The target is a DUF2116 family Zn-ribbon domain-containing protein, and the site considered here poses a mixed chemical problem. Greasy and aromatic side chains lie on its strands, but lysines, an arginine and several acids sit among and around them. A binder must cover the apolar surface without leaving those charges unanswered. The binder here was a small helical protein of 65 residues. Everything below, the structures as well as the rankings, came out of a structure prediction model judging the interface; nothing was measured at the bench.

Target sequence: MERSCLDCGGLVRGRSDKKFCDDACRNNYNNRIHAEHDLLVKKINQILRRNRAILISMVPNGKSKIAKSRLMKAGFDFDYHTHYLHTQNGKTYFFCYEFGYLDLANDELLLIKREEYKWKQDK
Starting binder sequence: MSEELLAAMIDHMRDLVQEYERNGSREARAIYLDLIALLASEGLDDNPEVREIARRFREAWKRLQ

Predicted complex (target, then binder):
Amino acid sequence: MERSCLDCGGLVRGRSDKKFCDDACRNNYNNRIHAEHDLLVKKINQILRRNRAILISMVPNGKSKIAKSRLMKAGFDFDYHTHYLHTQNGKTYFFCYEFGYLDLANDELLLIKREEYKWKQDK
Amino acid sequence: MSEELLAAMIDHMRDLVQEYERNGSREARAIYLDLIALLASEGLDDNPEVREIARRFREAWKRLQ
């Protein structure tokens, strides 16, 4: 079987577990992989931050009923959320940071601002 | 607030309290507390259905301590 360097594609000689021509190829490969992973994290974070910014504009007083279509038109990405709750009754509650969105009839949502992300009173 | 919205909120609160009763879900508790606070801010926490749900939550909370 042909063994190719993971960085440059050149022929690799020596032990069967050798994956790189030399330390330079190994370092270059690892740097590219690290940079690619950082870009993915940054991209996902950007989507989540945009979603949050949209919710801030739509929920100025901590709650709002809104059509899903208005969120979509504003550029809200429903595929990205920070967390969720599935209940045994089959309902799902999605969150984007301090905001939750609960399904209503007629493709509407109730948007609420959660206080749990705000350290304060332990009364 | 409309009657339809109130009914939807009550339905969600029942679902969340039932989930909390079943497993002590911290997420269900947190969402429930946000909803009851919202209803209280609208003066709707005296509603008989809301009061019954709140009673259920309080009983579950005591049991899970």

On the target, Y93, F95, L102, L104, L110 and I112 form the apolar part, while K63, K65, K91 and R114 supply positive charge. In the starting model, helix 1 of the binder placed D11 against K91, H12 on Y93 and L102, and D15 among T87, N89, Y93 and K91. Helix 2 set I31 on Y93 and F95, and D34 in a salt bridge with R114. This design was the first template.

The first mutant combined two helix 2 edits, D to I at position 34 and L to Y at position 38, and it ranked higher than the template, so it replaced it. D34 had paired with R114; I34 gave up that salt bridge and lay against I112 and R114 instead. L38 had touched K63, and Y38 covered both K63 and L110. The gain may reflect greater apolar and aromatic coverage, though the two edits were not separated.

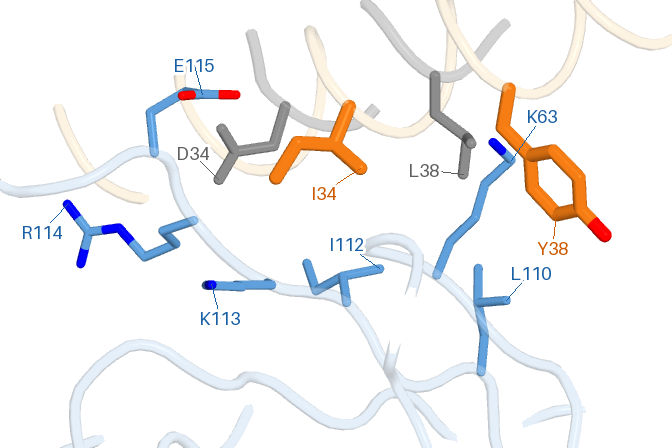
D to I at position 34 and L to Y at position 38 are shown with the old side chains in gray, the new in orange and target residues including K63, L110, I112 and R114 in blue. Dashes in these pictures mark polar contacts in a single prediction; the text goes by what most predictions agree on, which may be fewer bonds.

Next came D to T at position 15 with R to L at position 22, both in helix 1. This mutant ranked far lower, and the template stayed. D15 had hydrogen-bonded to T87, N89 and Y93 and lain against K91, while R22 had hydrogen-bonded to Q88. The model could not place the mutant with confidence, so its new contacts cannot be read. Threonine has no charge to offer K91, which may be part of the reason.

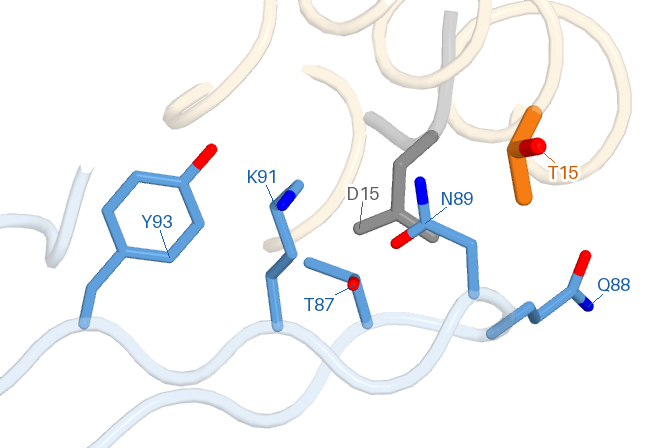
D to T at position 15 is shown near T87, Q88, N89, K91 and Y93.

With E to R at position 4 and R to Y at position 22, again in helix 1, the ranking fell far lower and the template was kept. E4 had hydrogen-bonded to N106 and R22 to Q88. Again no reliable placement emerged. Tyrosine lacks arginine's charge and long polar reach, which may have cost the Q88 contact, but the pair leaves the blame unassigned.

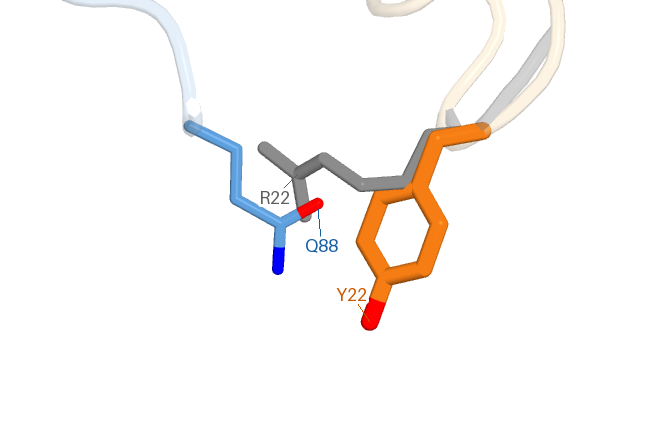
R to Y at position 22 is laid onto the earlier design's pose, near Q88.

Another mutant carried H to R at position 12 and L to K at position 16 in helix 1, plus A to D at position 28 in helix 2. It ranked far lower, leaving the template in place. H12 had touched Y93 and L102 and hydrogen-bonded to Y93 and the backbone of D103; L16 had rested on Y93. In the mutant the binder sat elsewhere: R12 reached I56 and the backbone of V59, while K16 and D28 held no lasting target contact. Adding positive charge near K91 may have disfavored the original placement.

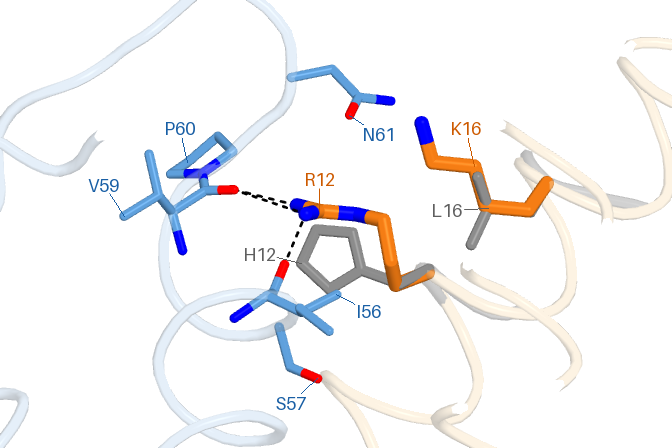
H to R at position 12 and L to K at position 16 are shown in the new pose, with the old binder laid onto it, near I56, S57 and V59.

The next mutant held L to T at position 5 and A to S at position 8 in helix 1, and A to E at position 30 in helix 2. It ranked higher and became the template. L5 had covered K65 and L104; T5 kept L104 and added a hydrogen bond to E108. S8 stayed against L104, as A8 had. A30 had made only marginal contact with R114, whereas E30 formed a salt bridge with it, despite lying near the like-charged E115. Better-matched polar and charged partners may explain the rise, but the three edits share the credit.

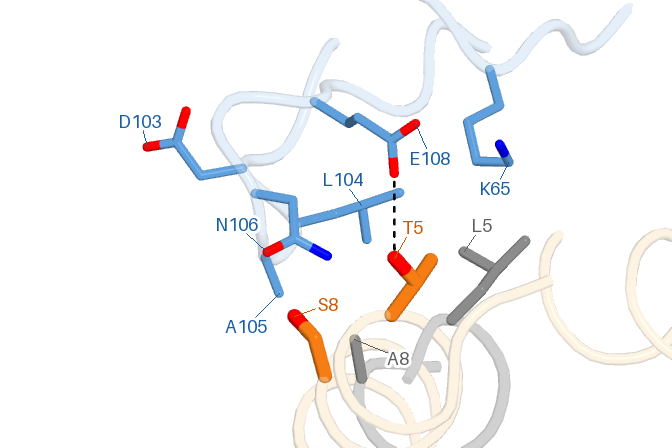
L to T at position 5 and A to S at position 8 are shown near K65, L104, A105 and E108.

R to P at position 22 in helix 1 was then joined with I to K at position 31 in helix 2, and the mutant ranked far lower than the template, which stayed. R22 had lain on Q88, and I31 on Y93, F95 and I112. The mutant's pose was too uncertain to interpret. Either edit could be at fault: proline disrupts helices, and lysine sets a charge against an apolar patch.

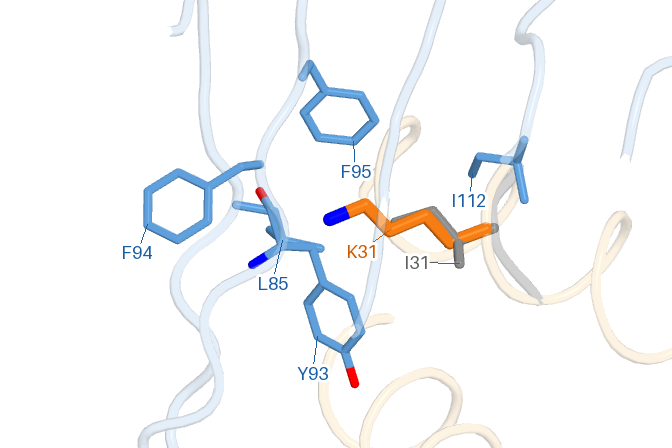
I to K at position 31 is laid onto the earlier design's pose, near Y93, F95 and I112.

When L to N at position 16 and E to D at position 19 were made together in helix 1, the mutant ranked level with the template, which was retained. L16 had rested on Y93, and N16 hydrogen-bonded to it instead. D19 kept E19's hydrogen bond to the backbone of Q88 and its contact with T87. Nearby, D15 lost its hydrogen bonds to T87 and Y93 but gained a salt bridge with K91. Y93 is both aromatic and polar, which may be why either kind of partner served.

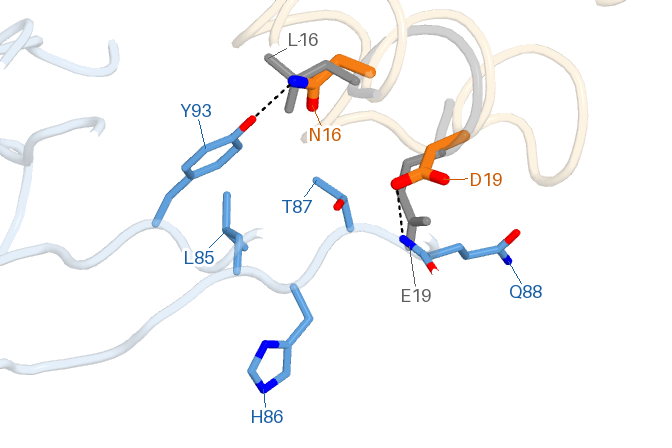
L to N at position 16 and E to D at position 19 are shown near T87, Q88 and Y93.

D to E at position 15 in helix 1 and I to D at position 31 in helix 2 gave a mutant that ranked far lower; the template did not change. D15 had served T87, N89, Y93 and K91, and I31 had covered Y93, F95 and I112. No trustworthy pose followed. An acid at position 31 would put charge on greasy surface, a likely penalty, though the longer acid at position 15 may have contributed.

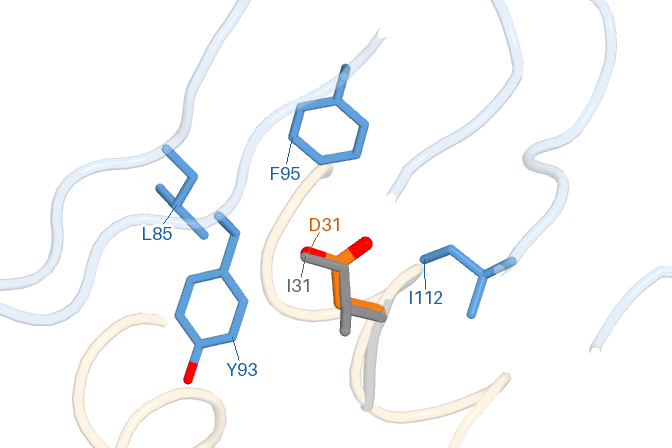
I to D at position 31 is laid onto the earlier design's pose, near L85, Y93, F95 and I112.

Three edits followed together: T to M at position 5 in helix 1, and E to H at position 30 and Y to F at position 38 in helix 2. The mutant ranked far lower, so the template held. M5 touched K65 and L104 but lost T5's hydrogen bond to E108. H30 exchanged the salt bridge with R114 for a hydrogen bond, and F38 kept K63 while losing K65 and L110. Lost polar pairing is a possible cause, with no single edit identified.

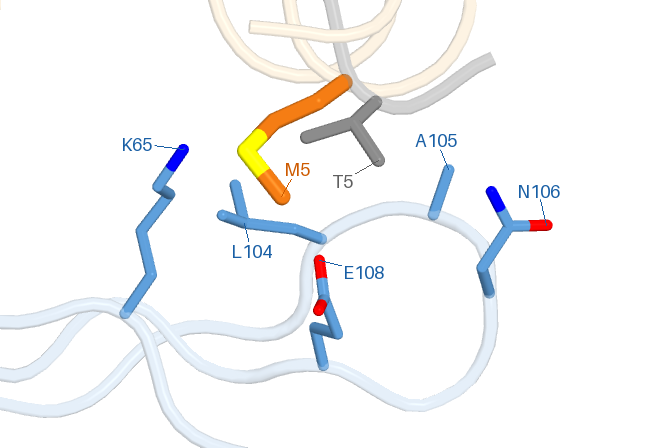
T to M at position 5 is shown near K65, L104 and E108.

In helix 2, Y to F at position 32 and A to S at position 37 produced a mutant that ranked higher and took over as the template. Position 32 had no lasting target contact before or after. A37 had only grazed K63, whereas S37 hydrogen-bonded to it and lay against it, and I31 also reached L102. The small polar serine may have helped by engaging K63, but any contribution from F32 was not isolated.

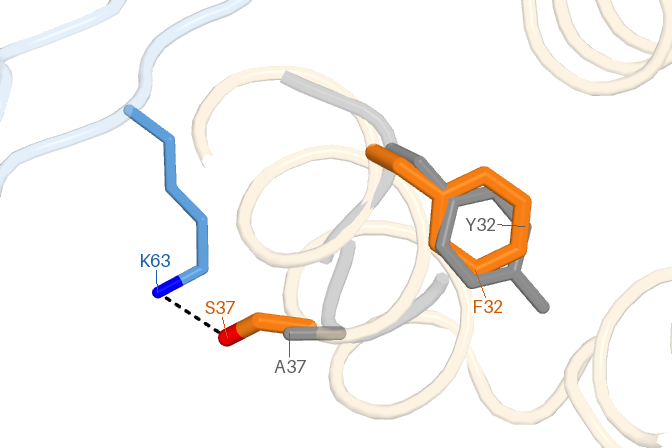
Y to F at position 32 and A to S at position 37 are shown near K63.

R to Q at position 14 in helix 1 and W to Y at position 61 in helix 3 left the mutant level with the template, which remained. Neither position held lasting contact with the target in either version, which fits the unchanged ranking. S8 did gain a hydrogen bond to the backbone of A105, without visible benefit.

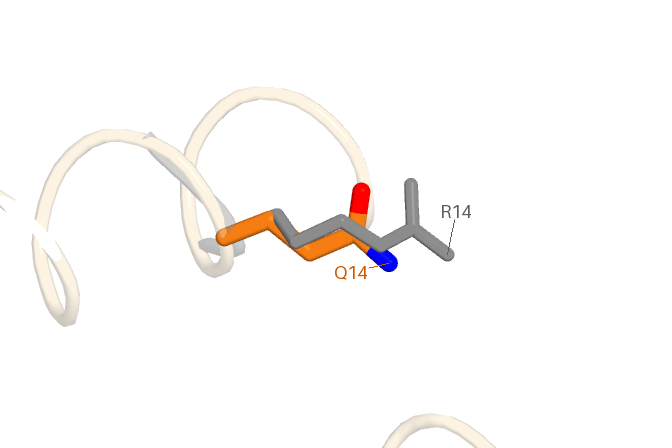
R to Q at position 14 is shown, with no target residue close enough to be drawn.

T to M at position 5 returned, this time with S to Y at position 37, and the mutant ranked far lower than the template, which stayed. M5 lay on K65, L104 and E108 but again lost the hydrogen bond to E108. Y37 lost S37's contacts with K63 altogether, perhaps because the larger ring did not fit there. The model does not divide the loss between the two.

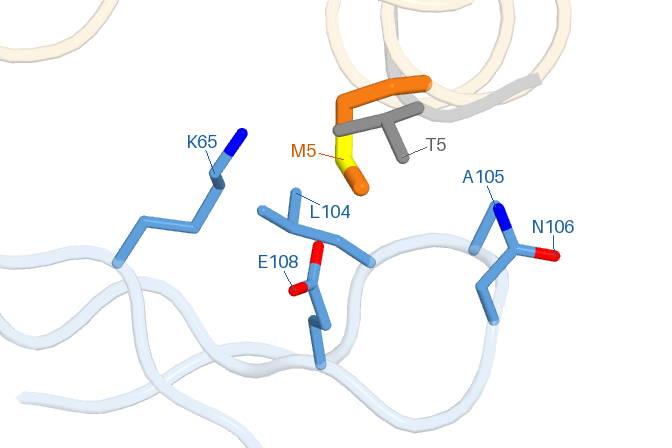
T to M at position 5 is shown near K65, L104, N106 and E108.

A further mutant paired E to R at position 4 in helix 1 with E to Q at position 30 in helix 2, and it ranked level with the template, which was kept. Both E4 and R4 only brushed A105 and N106. Q30 replaced the salt bridge to R114 with a hydrogen bond and kept touching it. Glutamine is nearly the size of glutamate and still polar, which may explain the tolerance.

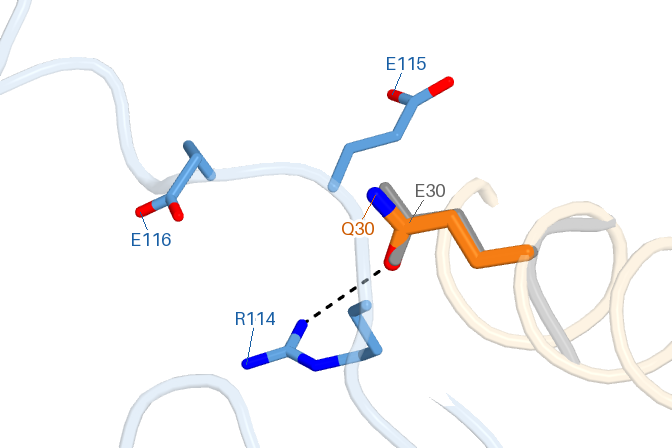
E to Q at position 30 is shown near R114, E115 and E116.

Q to E at position 18 in helix 1 came with E to M at position 27 in helix 2; the ranking was level and the template unchanged. E18 preserved Q18's hydrogen bond to N89. E27 had rested on L85 and F95, and M27 covered those plus H83. Methionine's apolar side chain suits that surface, yet the added contact brought no predicted gain.

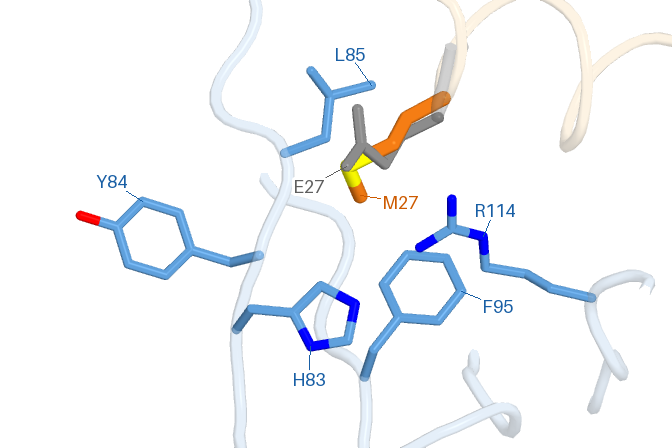
E to M at position 27 is shown near H83, L85 and F95.

Q to L at position 18 was next combined with S to Y at position 37, and this mutant ranked far lower, leaving the template as it was. L18 lost the hydrogen bond to N89, as expected for a side chain without polar atoms, and kept only a glancing contact. Y37 likewise gave up the hydrogen bond to K63. Both losses are candidates.

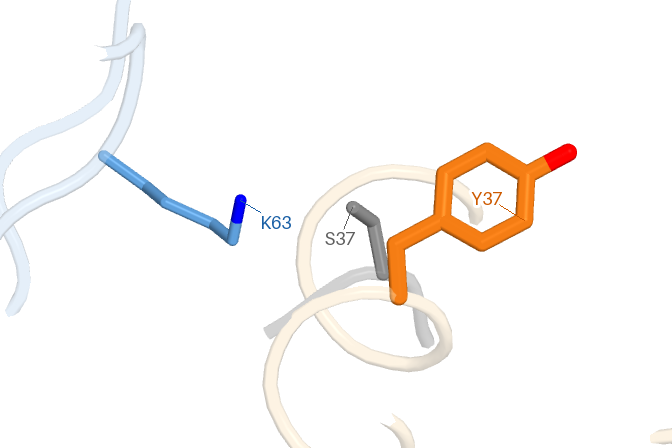
S to Y at position 37 is shown near K63.

D to H at position 15 in helix 1 and E to Y at position 30 in helix 2 together ranked far lower, and the template stood. D15 had hydrogen-bonded to T87, N89 and Y93, and E30 had paired with R114. With the mutant's placement unresolved, no replacement contacts can be described. Both edits removed an acid facing positive charge, a plausible reason for the fall.

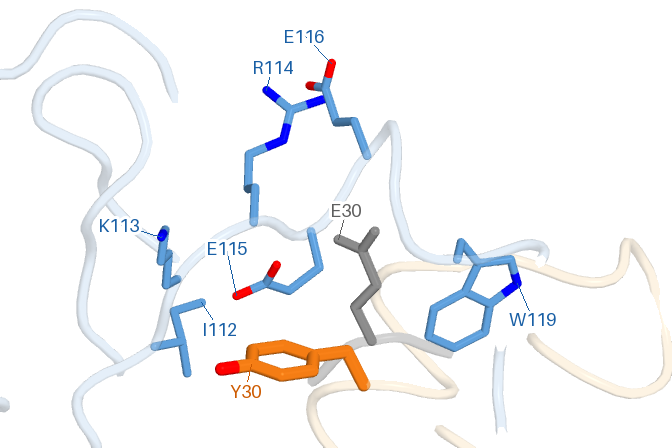
E to Y at position 30 is shown near R114, E115, E116 and W119.

R to Q at position 22 in helix 1 and L to I at position 35 in helix 2 yielded a mutant level with the template, which was retained. R22 had hydrogen-bonded to Q88; Q22 merely skimmed it. I35 kept L102 but lost L110. Leucine and isoleucine are similar in size and apolar character, which may account for the small effect there.

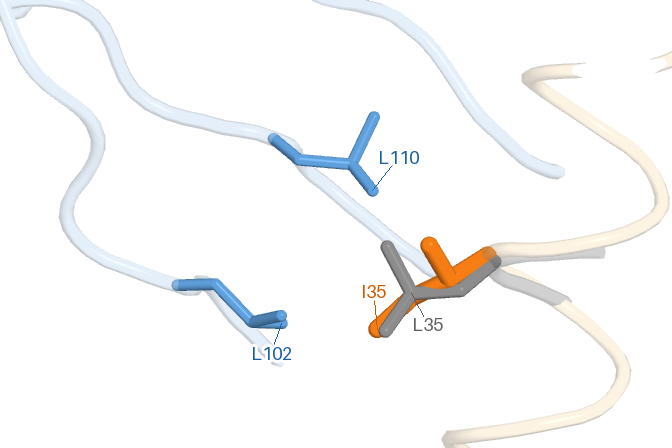
L to I at position 35 is shown near L102 and L110.

E to A at position 4 and Q to E at position 18 in helix 1 were joined by D to G at position 45 in a loop. The mutant ranked level, and the template was not replaced. A4 brushed A105 and N106 much as E4 had, E18 again kept the hydrogen bond to N89, and position 45 had no lasting contact in either form. Little changed at the interface, in keeping with the ranking.

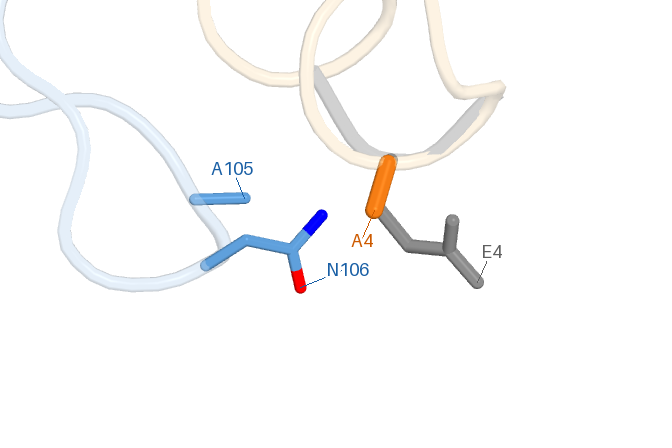
E to A at position 4 is shown near A105 and N106.

The best design overall was therefore the template that gained F32 and S37, built on I34, Y38, T5, S8 and E30. It ranked far higher than the starting design, with a confidently predicted interface.

Best design sequence: MSEETLASMIDHMRDLVQEYERNGSREAREIFLILISYLASEGLDDNPEVREIARRFREAWKRLQ

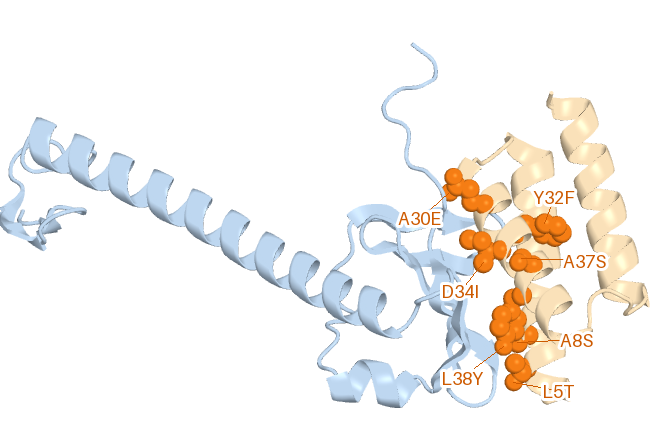
The whole final complex is shown with the target in pale blue, the binder in pale orange and the side chains that differ from the start as orange spheres.

For this target, the predictions favor a binder that answers each kind of surface in kind. In helix 1, D15 is the polar center, facing T87, N89, Y93 and K91; T, E and H there all appeared in mutants that ranked far lower, though always with a second edit. H12 suits Y93, L102 and the backbone of D103. Position 16 accepted L or N against Y93, while K appeared only in the mutant that moved away. At position 18, Q or E kept N89, and L did not. Position 22 tolerated Q beside Q88, but L, Y and P each came with a far lower ranking.

In helix 2, the predictions favor apolar side chains at 31, 34 and 35 over Y93, F95, L102, L110 and I112. Charge at position 31 is best avoided, since both K and D accompanied steep falls. Y38 spans K63, K65 and L110, and E or Q at position 30 engages R114.

Small polar residues look best at two edges: T5 beside E108 and S37 beside K63. M at position 5 and Y at position 37 each appeared in two far lower mutants, once together, so suspicion is reasonable but neither is proven guilty. Positions 14, 45 and 61 lie away from the contacts and seem freer to vary. Whether any of these designs truly binds remains unknown.